# A minibinder against Lysin, change by change

The target was Lysin, or possibly one domain of it: MMIFDHMTVHASATPPSLDIGADWIRAEHLKRGWSDIGYHFVIKRDGMLEPGRPLSRTGAHVYGHNRKNLGVCLVGGVDEDGNPENNFTEAQFEALRVFISDQCGIYGIPLNNIKGHRDWSPDLNADGKISPNEYIKACPCFDVQEWLRGL

The starting minibinder was: GFRFNFNFKNLEDIEAFLREAREFFLKKYRKRGGEDLEAFEELFETFRRHMLEIFEEGDLDELRDAFMQFLEDYFAD

Predicted starting complex, target first:
């Protein structure tokens, strides 16, 4: 049985007009040379929860912090021009709330250990020429802990 | 572009791969205007140790994923 002590929330960085799911993301990750979709779960724009990477495998969603870290991706997170934006649907936020409750019940994940991708990514800055891409600094385009407190 | 083969049978294989990877990442760093070799070497050594740790635990898919994730997150343009 896999043990998870963290959960990380991501956005797919796709505009609302590109309404995709786990199969689309898997194809993109395989194309980039990854072994499988990096996230364990995907929440589509209509709120549907889809499985991604098998729970038996370490995820590929937060460099340096993938072990014991359950990855969930909400489809969206940029506007039609590619700029970071909190544009997730009410259905997606409701699905995320239910998902977090279920997974914390299964694995005993403390609520303080539920983070957004941007809450992990240190700036690896060799004279400013090596740093996280701009999207990682924004992902998932809302403050996960703040959102959790407002539930 | 450059392609990496993640089919390592022993420590010598991955050490050779990581020497090649260093040259690949150094080239990308310099293309972005990087001039501080000491800062680059410190960053690469941290990455190298991380890759070796995963290799010692035996999951080559995890190693491949971590390598590609590092490349994508910090060196993709």

All structures and shifts in binding described here were computed, and none was checked by experiment.

## E57T and Y74F

Combining E57T with Y74F was strongly disfavored by the calculation against the starting design, the initial baseline. In binder helix 2, E57 had formed a salt bridge with target R67, which neutral threonine cannot do. Y74, in helix 3, had rested against target L124, I130, S131 and P132; phenylalanine kept the ring without the hydroxyl. The mutant could not be reliably placed, and both changes were dropped.

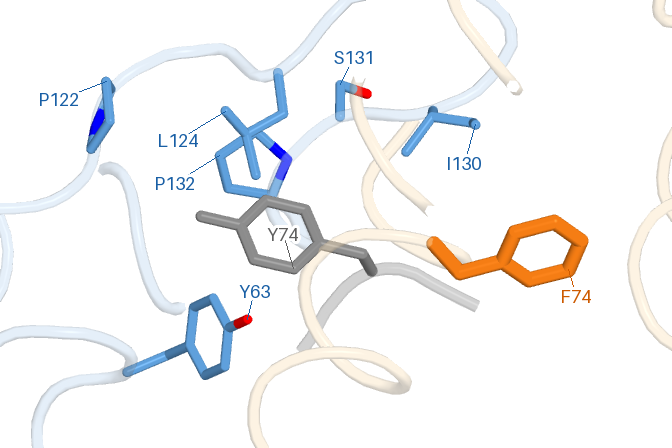
Y74F laid onto the earlier pose near target L124, I130 and P132, with the old side chain gray, the new one orange and target residues blue. Dashes in these pictures mark polar contacts in a single prediction; the text goes by what most predictions agree on, which may be fewer bonds.

## M68S and Q69K

The M68S/Q69K mutant was expected to be a much weaker binder and was discarded. Both helix 3 residues had touched target W34, and Q69 had also hydrogen-bonded to N66 and the A60 backbone. Lysine cannot accept hydrogen bonds as an amide does, and serine offers little nonpolar surface, but without a dependable pose neither explanation could be checked.

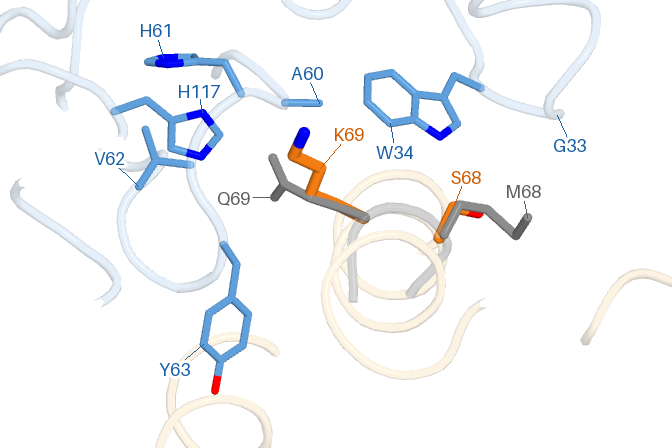
Q69K and M68S near target W34, A60 and Y63.

## E62K

The calculation disfavored E62K, so the baseline stood. This helix 3 glutamate had touched target T58 and paired with R67, whereas lysine found no lasting partner. Binder E57 also lost its bridge to R67, and added contacts with target G33, W34 and V62 did not compensate. A positive charge probably suited this arginine poorly.

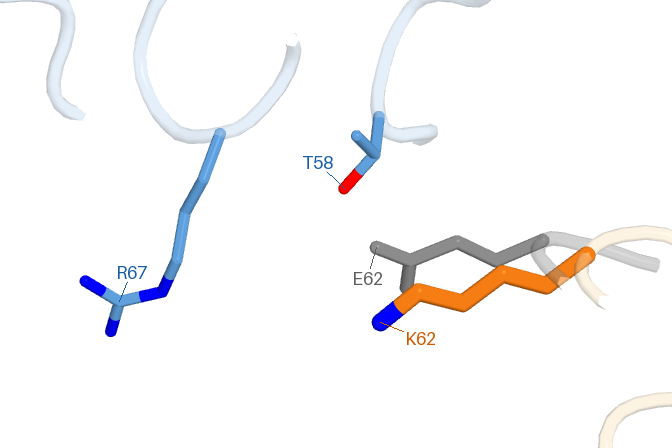
E62K beside target T58 and R67.

## Y29F and E62H

Y29F with E62H gave an expected weaker binder, which was not kept. Y29, in helix 1, had hydrogen-bonded to target D127 and lain against K129 and I130. The changes removed its hydroxyl and the acid facing target R67. The pose became uncertain, and their effects could not be separated.

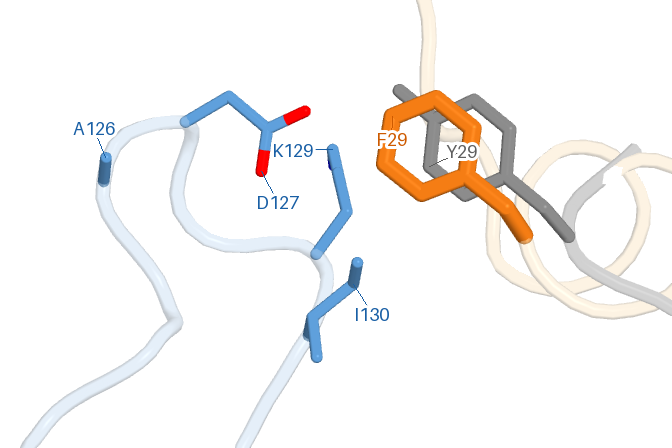
Y29F near target D127, K129 and I130.

## D61W and E62S

D61W plus E62S was heavily disfavored by the calculation and set aside. Binder D61 had sat against target S35, next to E62. Removing both helix 3 acids and adding a bulky indole plausibly mismatched a surface bearing R57 and R67, though no trustworthy pose emerged.

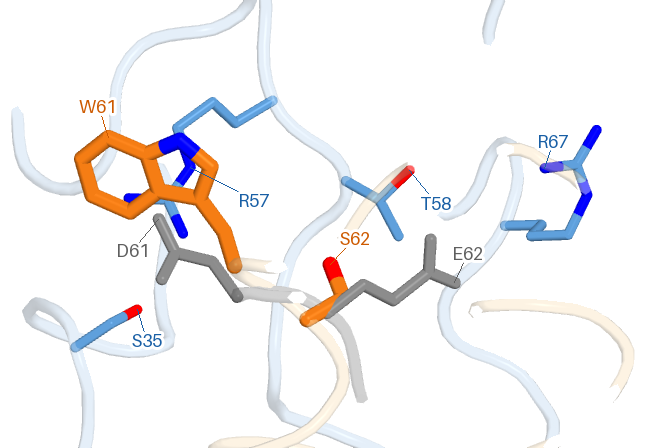
D61W and E62S near target S35, R57, T58 and R67.

## E35D and R64E

A far weaker binder was expected from E35D with R64E, and neither was retained. Binder E35, in a loop, had hydrogen-bonded to target D127 through its backbone, which aspartate could also do. R64, in helix 3, had bonded to the target G33 backbone. Its charge reversal was the more drastic change, but the unresolved pose left the cause open.

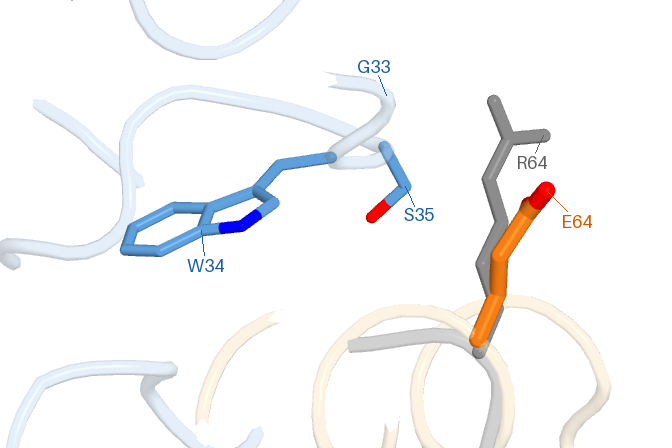
R64E near target G33, W34 and S35.

## E62P and E72D

The calculation strongly disfavored E62P with E72D, leaving the baseline unchanged. Proline removed the acid that paired with target R67 and may have distorted helix 3. Further along that helix, aspartate shortened the side chain bridging to target R32. The mutant had no reliable placement.

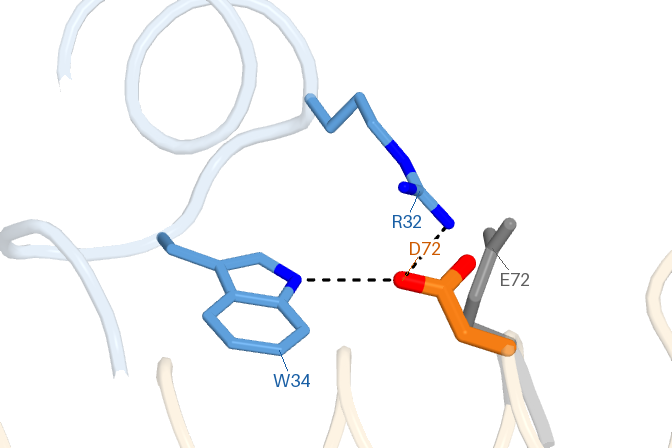
E72D near target R32 and W34.

## Y29Q and T46D

Y29Q with T46D was favored by the calculation and became the baseline. Q29 still touched target I130 but gave up the tyrosine's contacts with D127 and K129. D46, in helix 2, grazed target Y63, where threonine had made no stable contact. Binder F47 and Y74 also reached Y63, while Y74 and F75 left I130. Better packing around Y63 may have outweighed the losses, though neither change was tested alone.

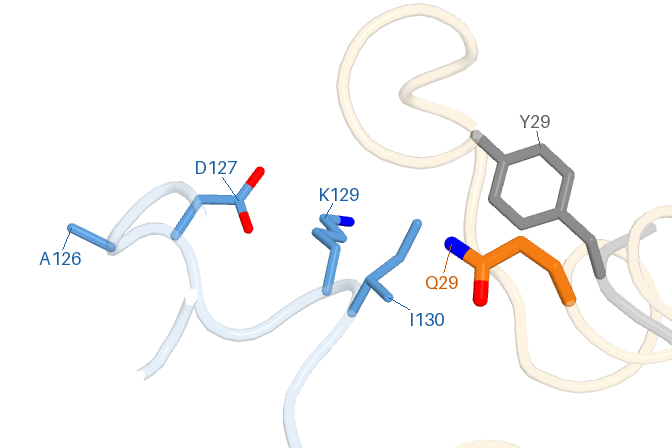
Y29Q near target D127, K129 and I130.

## I54G and E72D

The I54G/E72D mutant was expected to be a weaker binder and was rejected. D72 kept the salt bridge to target R32 and added contact with W34. G54 lost the isoleucine's light touch on target R67, and binder H50 and E62 left Y63 and T58, respectively, despite new polar contacts elsewhere. Glycine may have loosened helix 2, but its effect was not isolated.

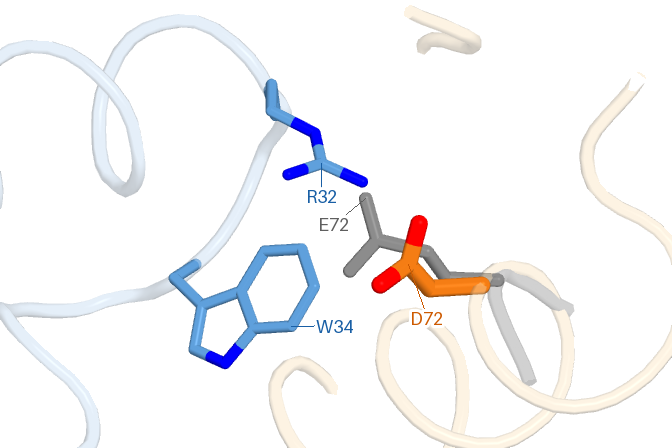
E72D beside target R32 and W34.

## M68A

M68A was expected to be a stronger binder and was carried forward. Alanine touched target G33 and W34 just as methionine had. Binder F2 gained contact with G33, while R64 lost its hydrogen bond there. A small, helix-friendly side chain may have fitted this loop more comfortably, with less flexibility to give up on binding.

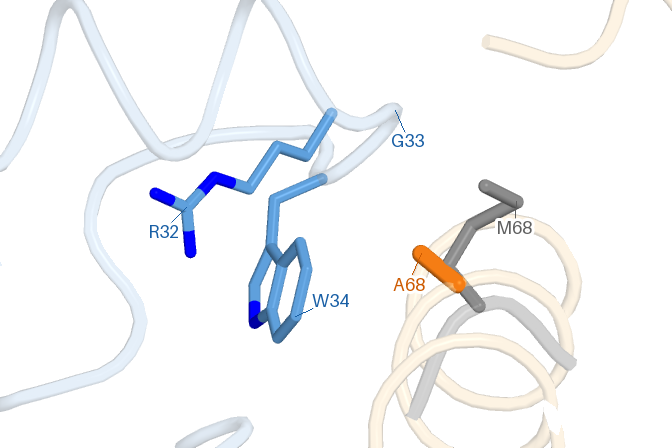
M68A beside target R32, G33 and W34.

## D61S and D73G

D61S with D73G was sharply disfavored by the calculation and abandoned. In the baseline, D61 had bridged to target R57, while D73 had touched I136 and shared a backbone hydrogen bond with N133. Serine removed a charge, and glycine may have frayed the end of helix 3. No convincing pose was found.

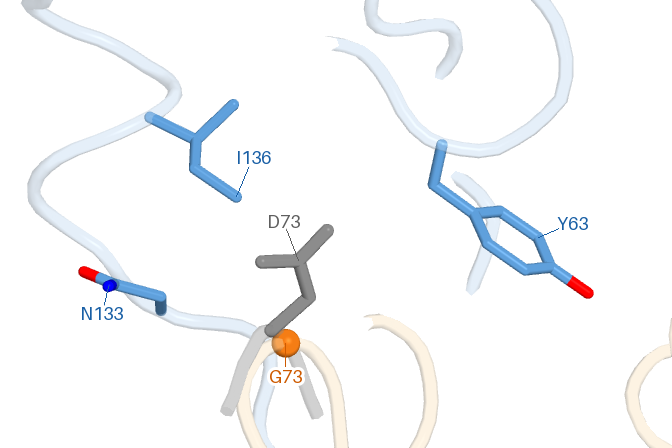
D73G near target Y63, N133 and I136.

## E42R and E72H

The calculation favored E42R with E72H, making this mutant the baseline. In helix 2, E42 had only brushed target L124 and N125, whereas arginine formed a salt bridge with D127. H72 lay against target R32 and W34, without the glutamate's salt bridge or backbone bond to N133. The new charge pair and the ring's packing could each have helped.

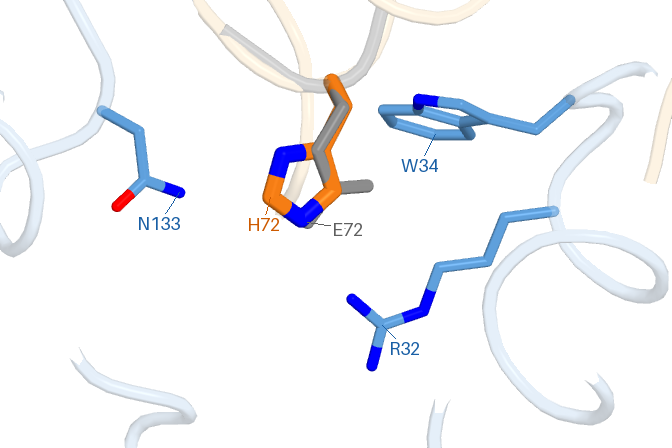
E72H near target R32, W34 and N133.

## F75Y

F75Y left expected binding essentially unchanged and was not adopted. At the end of helix 3, phenylalanine had no persistent target contact. Tyrosine just reached target I130, while binder Y74 lost contact with Y63. The added hydroxyl apparently found little to do.

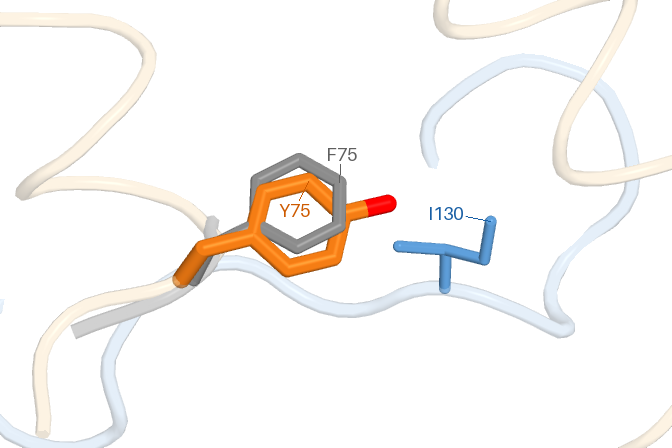
F75Y near target I130.

## A76P

The calculation neither favored nor disfavored A76P, so alanine stayed. In the binder's terminal loop, proline skimmed target N133, where alanine had no steady partner. Binder D46 and E62 gained contacts with L124 and T58, respectively, to no clear benefit. Proline was probably tolerated because it lay beyond the helix.

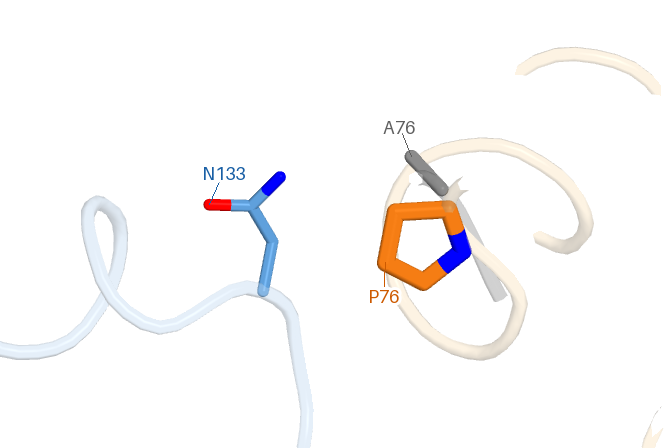
A76P near target N133.

## Y74L

With Y74L, a weaker binder was expected, and tyrosine was retained. Leucine still touched target Y63 and P132 but exchanged S131 for L124. Tyrosine's broad ring and hydroxyl may have suited this partly polar site better than a branched hydrocarbon.

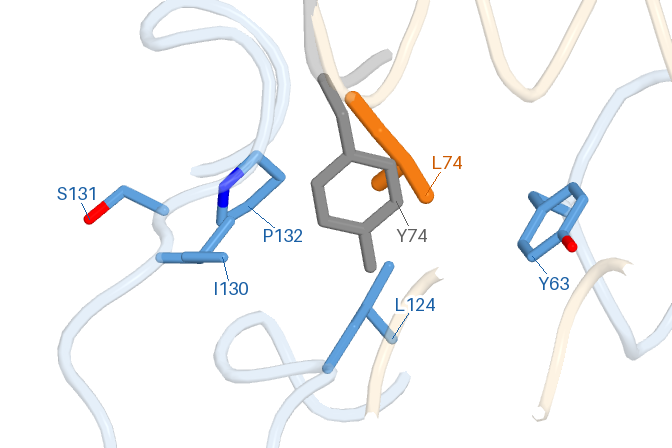
Y74L among target Y63, L124, S131 and P132.

## K31R

K31R made no appreciable difference to the calculation and was left out. Neither residue at this helix 1 position engaged the target, and the charge stayed the same.

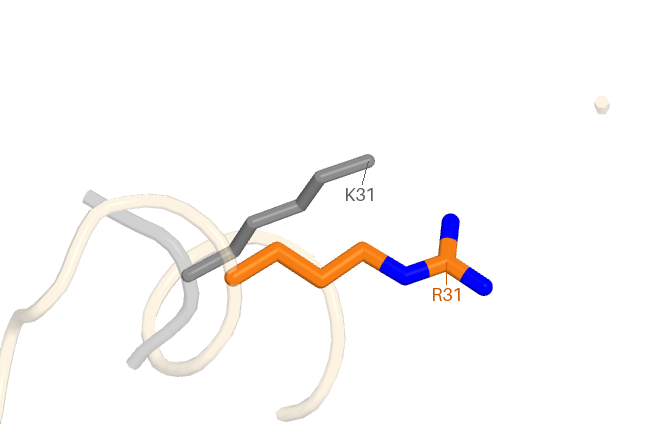
K31R, with no target residue close enough to draw.

## The resulting design

The best design carried Y29Q, E42R, T46D, M68A and E72H. It had a confidently modelled interface and was expected to be a much stronger binder than the start.

Its sequence was: GFRFNFNFKNLEDIEAFLREAREFFLKKQRKRGGEDLEAFERLFEDFRRHMLEIFEEGDLDELRDAFAQFLHDYFAD

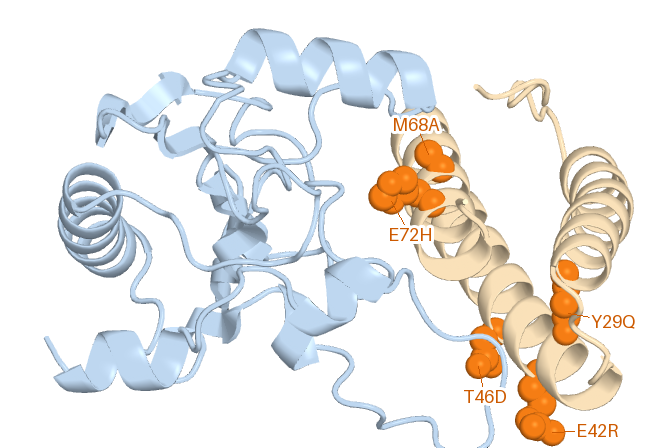
The final complex, with the target pale blue, the binder pale orange and the changed side chains as orange spheres.

## What the predictions favored on Lysin

The predictions favored acids facing the target's arginines: binder E57 and E62 at R67, D61 at R57 and D65 at R53. Every mutant replacing E62 was disfavored, although only E62K isolated that position. Target D127 paired with a positive side chain, binder R42.

Binder F47, H50, F70 and Y74 gathered rings around target Y63, with tyrosine preferred over leucine at 74. Q29, F40 and L43 covered target I130. Near target G33 and W34, alanine was favored over methionine at binder 68, and histidine at 72 was accepted alongside E42R. Q69 supplied an amide for target N66, and D73 held N133 through its backbone.

The predictions argued against removing the acids facing the arginines and, less certainly because those changes came in pairs, against glycine or proline within the contacting helices. The changes tried at binder positions 31, 75 and 76 offered no computed gain.